# Swaps in a minibinder against a GntR-type HTH protein

The target is an HTH gntR-type domain-containing protein from Bacillota.

Target sequence: MEIIIQHSSMTPIYEQLVQQVKRAIIQGSLKENDPLPSVRSLAKDLKISALTVKKAYDTLDQEGMIATVHGKGSFVLAINPVQKREEQLKVVQSELEATVNKARIAGISDEDIKELLTIVMEES

Starting binder sequence: SDEELREMVRRRFGRDPSDSEFAALRRFARWLNANPELAADDDVVERYLRENFSDDDYRLSREFWDLL

Here is the predicted structure of the unmutated complex.
Amino acid sequence: MEIIIQHSSMTPIYEQLVQQVKRAIIQGSLKENDPLPSVRSLAKDLKISALTVKKAYDTLDQEGMIATVHGKGSFVLAINPVQKREEQLKVVQSELEATVNKARIAGISDEDIKELLTIVMEES
Amino acid sequence: SDEELREMVRRRFGRDPSDSEFAALRRFARWLNANPELAADDDVVERYLRENFSDDDYRLSREFWDLL
């Protein structure tokens, strides 16, 4: 699992970590029952506070993506097809939001953004 | 933040901390946040806890750290 933290981003670090772990789980590079790095090990590798990593792991646990077994660590949970579909849609929505924002900053009109999306969908 | 720390403690210990317990853990959390590179070395963390905390606060903070 490769995680890249952008300290200059407006997105909080724990949220960056949550989203990257979710993406790995949804895309299958982290599989059911795979262990996550320990909080302390990951904090060391990323040079961020262990409390930040723990917040991210707690968030993932609360969302049903991982489970923590005291003394054993944190592990990826099985996700049912409905939950998997919902998480996939959230990931796609987030990427669309980022792309739309880039387009607006570049001065591309909303109408032209819609036309570009139509073209992209037709070329698939 | 203090609310985030209280929630983290509640999840780890299964109860809210007392005011005295929270004050100790808050000092530790502030040090962890200010010193991520130093906190990566468990010997440094152990030395910090032993030098800056009473026996009770040391035991509490050590347990919190080990459960992360």

All structures and binding effects here are computed, and none has been measured.

## E4L+D66H

In the starting design, our first reference, binder E4 forms a salt bridge with target K55, and D66 grazes target R40. Would E4L+D66H be predicted to help or hurt the interaction?

Hurt. The mutant has no reliable pose. Removing two acids near positive target residues may be responsible, though their effects cannot be separated.

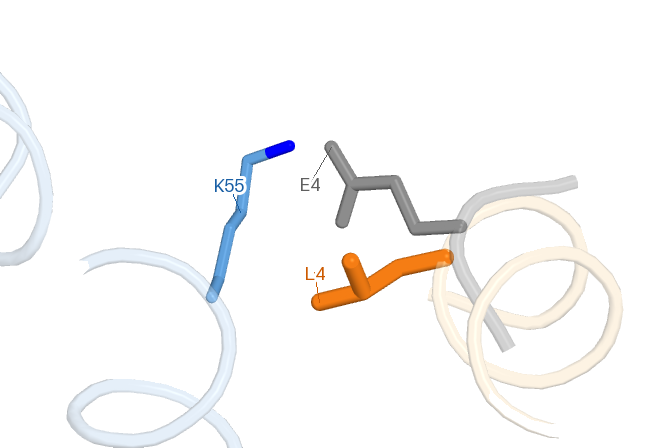
E4L beside target K55, with the old side chain gray, the new one orange and target residues blue. Throughout, dashed lines are the polar contacts of just the one model drawn; the text follows the consensus of the predictions, so the two can differ.

## E37W

Binder E37, in helix 3, only brushes target K47. Can E37W be regarded as beneficial for predicted binding?

No, it is detrimental, and the complex becomes uncertain. So faint a contact explains little, although a bulky ring may suit the lysine less than an acid does.

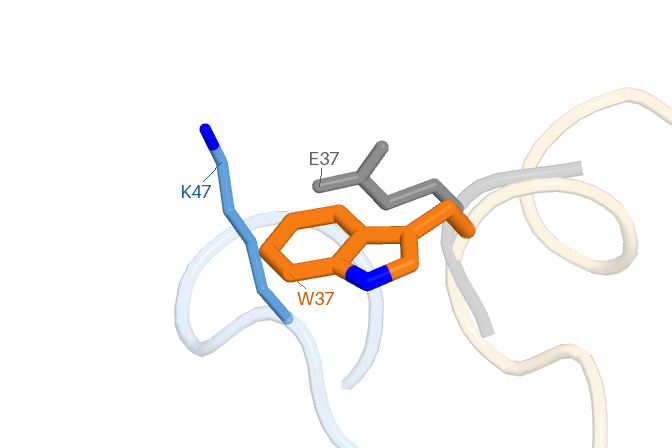
E37W near target K47.

## P36I

Binder P36, also in helix 3, rests against target I48. Is P36I predicted to strengthen or weaken binding?

Strengthen it. Isoleucine touches target K47, I48 and S49, although binder L68 loses contact with target L51. The larger hydrophobic side chain probably covers this target loop better. P36I joins the reference.

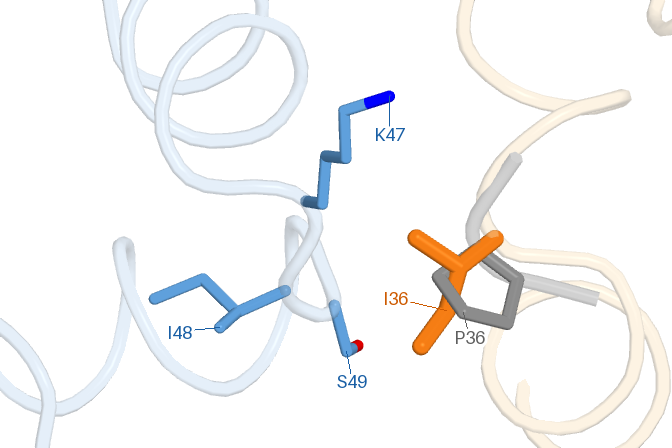
P36I with target K47, I48 and S49.

## R11L

Binder R11, in helix 1, lies against target D58 and Q62 and forms salt bridges with D58 and D61. Would R11L be a step backward?

Yes, predicted binding worsens, and no dependable pose emerges. Short, branched leucine may be unable to replace either arginine's charge pairing or its packing.

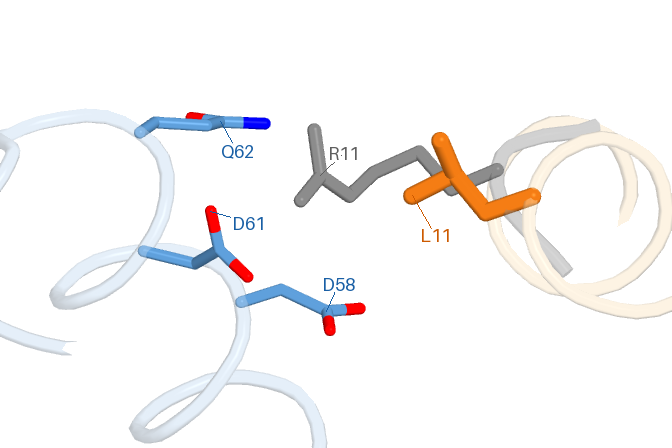
R11L with target D58, D61 and Q62.

## W65H

Binder W65, in helix 5, packs against target R40 and A50. Does predicted binding rise after W65H?

No, it falls, and the binder's placement becomes unclear. Histidine's smaller, more polar ring probably fills less of this space.

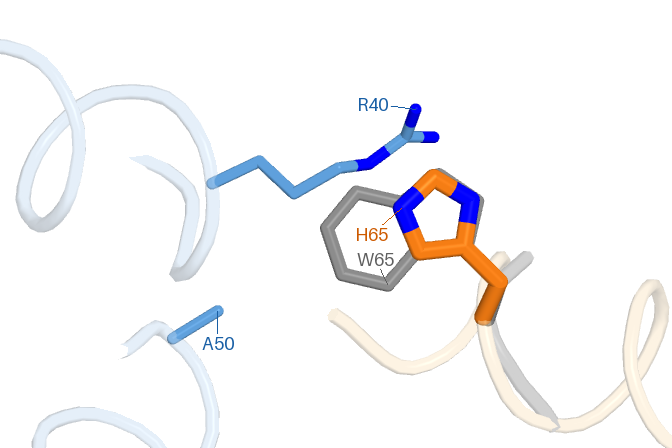
W65H with target R40 and A50.

## R62L

Binder R62, in helix 5, sits near target R40. Would R62L be expected to help or hurt the interaction?

Help. Leucine makes no lasting target contact, and binder I36 loses its touch on target S49, so the gain probably comes from relieving repulsion between two arginines. R62L is carried forward.

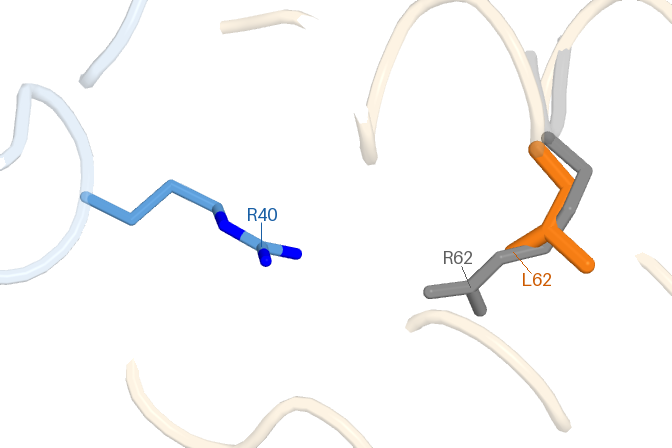
R62L near target R40.

## L67Q+L68H

Binder L67 skims target H70, while the terminal L68 nestles against target V39 and K54. Is L67Q+L68H beneficial for predicted binding?

No, it is highly detrimental. Q67 holds no steady contact, H68 moves to target G71, and the pose shifts. Binder L32 trades target L51 for R40 and A50, and binder R11 stops packing on target D58 and Q62. The two polar swaps may together remove a hydrophobic anchor.

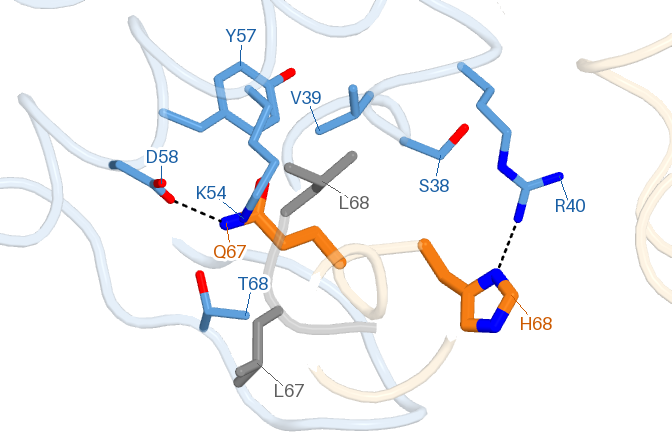
L67Q+L68H with target residues including V39, R40 and K54, the reference binder superposed on the mutant's pose.

## I36A+D66Y

Binder I36 touches target K47 and I48, and D66 now forms a salt bridge with target R40. Is I36A+D66Y predicted to strengthen or weaken binding?

Weaken it greatly. Alanine reaches only target I48, and tyrosine leans on R40 without pairing with its charge. Binder R11 also loses packing against target D58. Either swap could contribute.

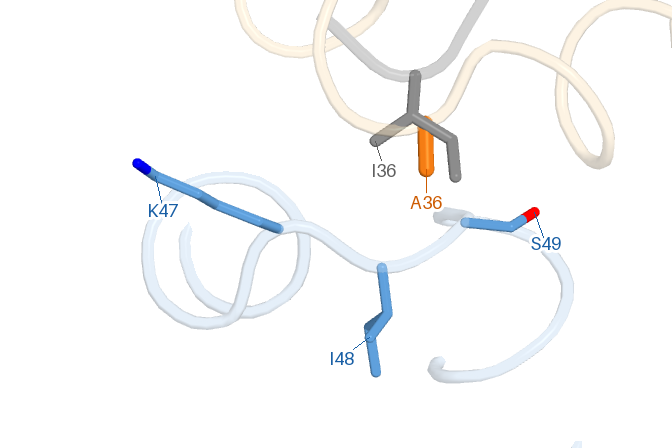
I36A with target K47, I48 and S49.

## R12A+P17M

Binder R12, in helix 1, presses against target K54 and H70. P17, in a binder loop, has no steady target contact. Would R12A+P17M be a step backward?

No, it is a large predicted step forward. A12 scarcely touches target K54 and H70, and M17 still holds no contact. Binder W65 and L68 gain backbone hydrogen bonds to target R40 and V39, respectively, and I36 regains target S49, although the D66 salt bridge disappears.

Removing a positive charge beside target K54 may let the binder settle, but replacing the loop proline could also matter. Both swaps enter the reference.

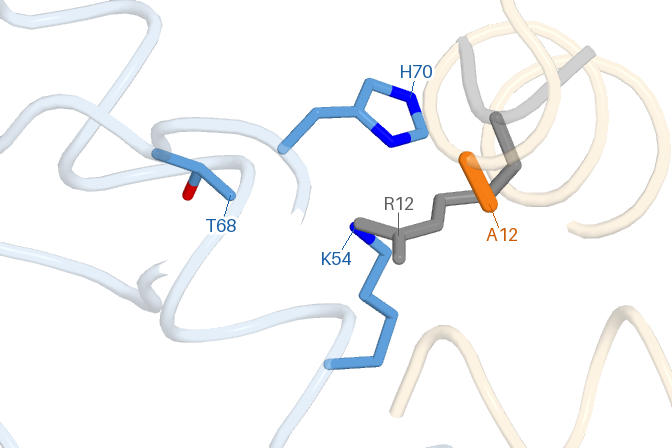
R12A with target K54, T68 and H70.

## N33K

Binder N33, in helix 2, hydrogen-bonds to target S49. Does predicted binding rise after N33K?

No, it falls. Lysine packs against target L51 but gives up the hydrogen bond, probably because it cannot accept one from serine.

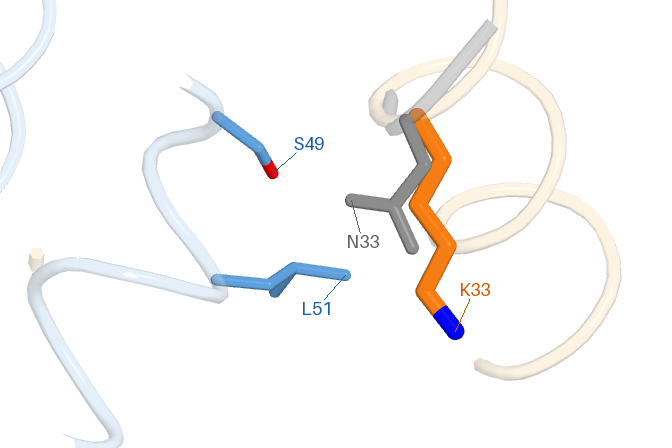
N33K with target S49 and L51.

## L32K

Binder L32, in helix 2, packs against target L51. Would L32K be predicted to help or hurt the interaction?

Hurt, badly, leaving no trustworthy pose. A charge is probably costly in this contact between hydrophobic side chains.

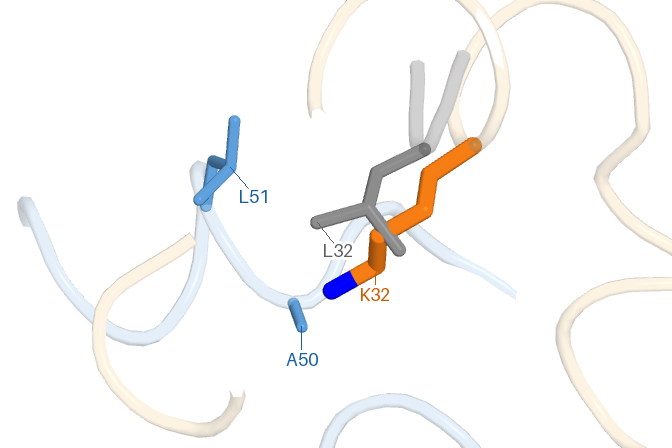
L32K with target A50 and L51, the mutant superposed on the reference pose.

## M17I

Binder M17 makes no lasting contact with the target. Can M17I be regarded as beneficial for predicted binding?

No, it is inconsequential, and M17 stays. Isoleucine also remains clear of the target. Methionine itself seems unnecessary, though this does not show whether losing proline mattered.

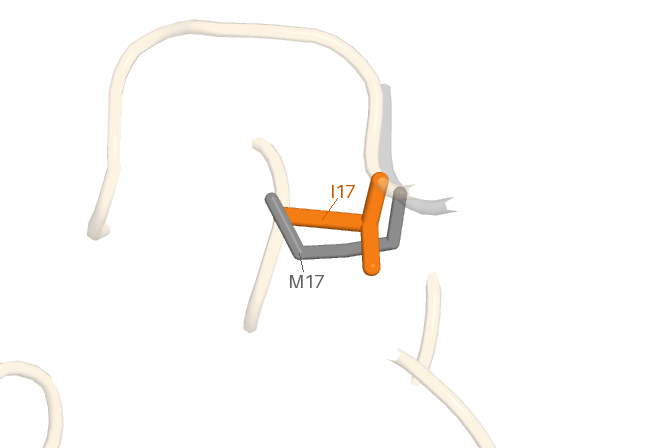
M17I, with no target residue close enough to draw.

## L32I+L67P

Binder L32 meets target L51, and L67 now rests on target H70. Is L32I+L67P predicted to strengthen or weaken binding?

Weaken it sharply, with no convincing pose. Proline may disrupt the end of helix 5, and isoleucine's different branching may fit poorly, but neither is tested alone.

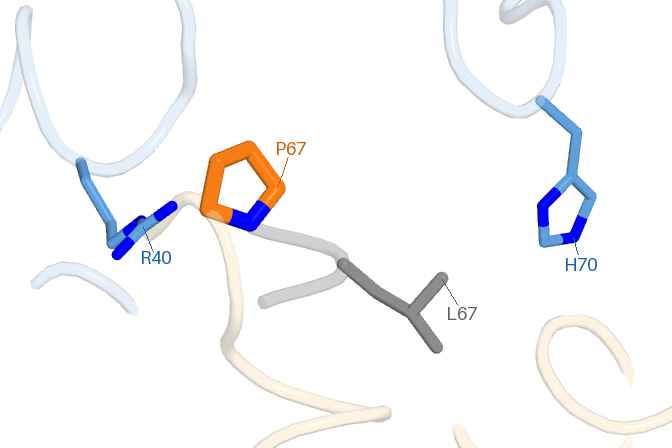
L67P with target R40 and H70, the mutant superposed on the reference pose.

## R11M

Binder R11 still pairs with target D58 and D61 and packs against D58 and Q62. Would R11M be a step backward?

No, predicted binding stands roughly still, and R11 stays. Methionine loses the salt bridges but keeps the packing. Since leucine fares worse in an earlier reference, length and flexibility may count for more than charge here.

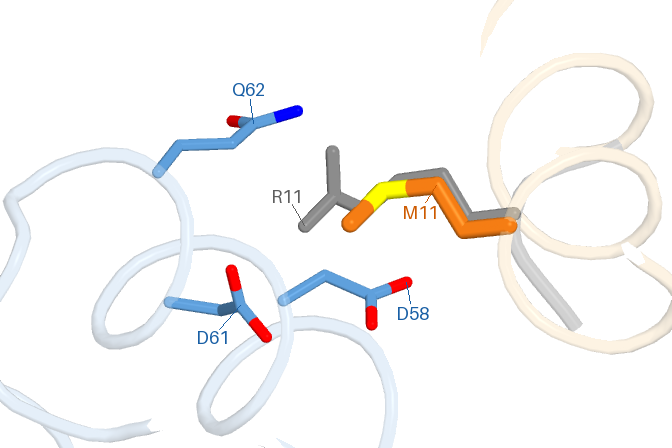
R11M with target D58, D61 and Q62.

## N33E+L67E

Binder N33 hydrogen-bonds to target S49, and L67 lies against target H70. Does predicted binding rise after N33E+L67E?

No, it stays about flat, and the reference is unchanged. E33 keeps the hydrogen bond and touches target L51, while E67 both packs against and hydrogen-bonds to H70. Each glutamate seems to preserve its predecessor's role.

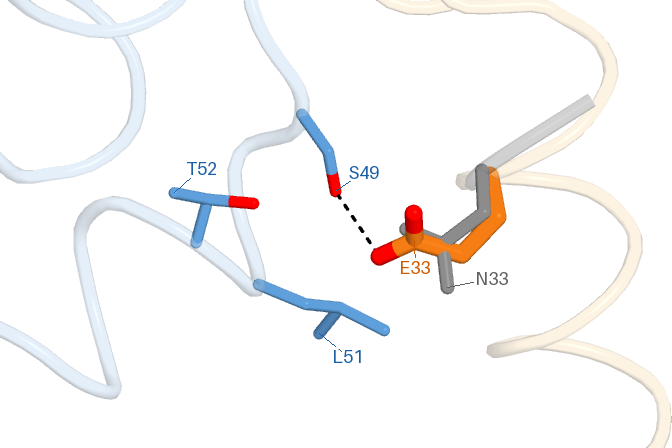
N33E with target S49, L51 and T52.

## L68M

Binder L68 packs against target V39, R40 and K54, and its backbone hydrogen-bonds to those of V39 and R40. Would L68M be expected to help or hurt the interaction?

Neither, really, so L68 stays. Methionine keeps the backbone bonds and trades packing on target R40 for A50 and L51. Either hydrophobic side chain appears to fit.

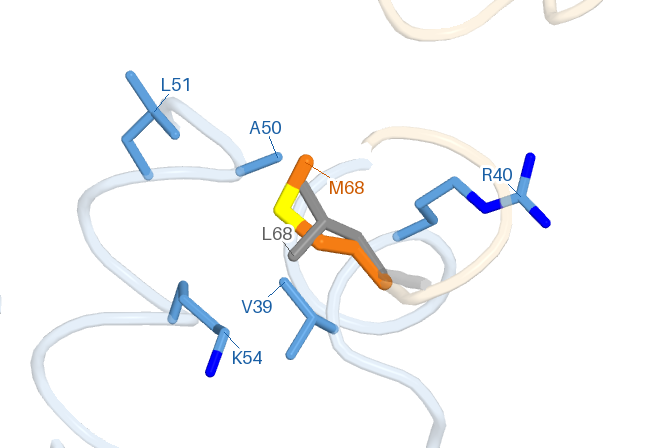
L68M with target V39, R40, A50, L51 and K54.

## N33E

Binder N33 has its hydrogen bond to target S49. Is N33E alone beneficial for predicted binding?

No, it makes little difference and is not kept. Glutamate retains the bond and reaches target L51. Lysine also reaches L51 yet fares worse, suggesting that a hydrogen-bond acceptor matters more than that extra packing.

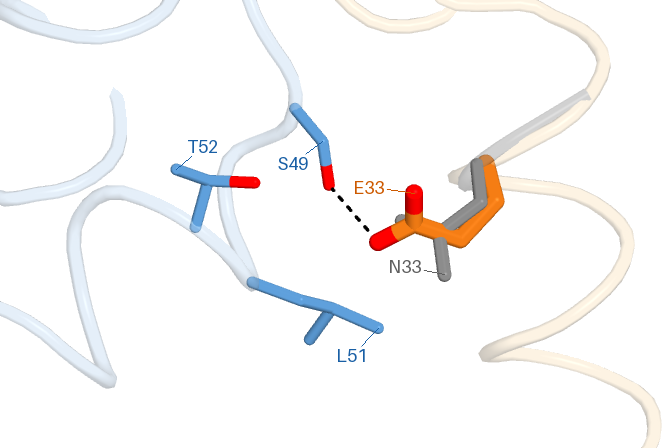
N33E with target S49, L51 and T52.

## The resulting binder

The best design carries R12A+P17M+P36I+R62L. It is predicted to bind far better than the start, with a confidently modelled interface.

Final sequence: SDEELREMVRRAFGRDMSDSEFAALRRFARWLNANIELAADDDVVERYLRENFSDDDYRLSLEFWDLL

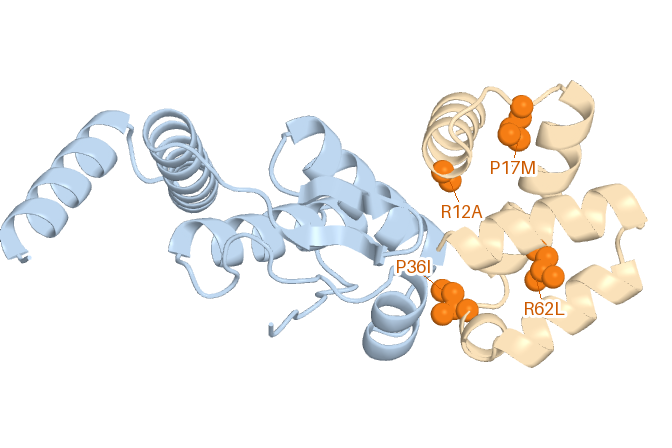
The final complex, with the target pale blue, the binder pale orange and side chains that differ from the start as orange spheres.

## What this target wants

The predictions favor hydrophobic cover for target L51, supplied by binder M8, L32 and F64, although 8 and 64 are never varied. They also favor isoleucine at binder position 36 against the target's K47–S49 loop, tryptophan at 65 against target R40 and A50, and leucine or methionine at 68 beside target V39 and K54.

Binder position 11 suits a long, flexible side chain, arginine or methionine, and 33 suits a hydrogen-bond acceptor for target S49. Binder E4 and D42 pair with target K55 and R40, though neither is tested alone.

The predictions argue against positive charge facing target R40 from position 62, and possibly facing K54 from 12. They also disfavor lysine at 32 or 33, leucine at 11, tryptophan at 37 and histidine at 65. Proline at 67 and histidine at 68 are suspect, but appear only in double mutants.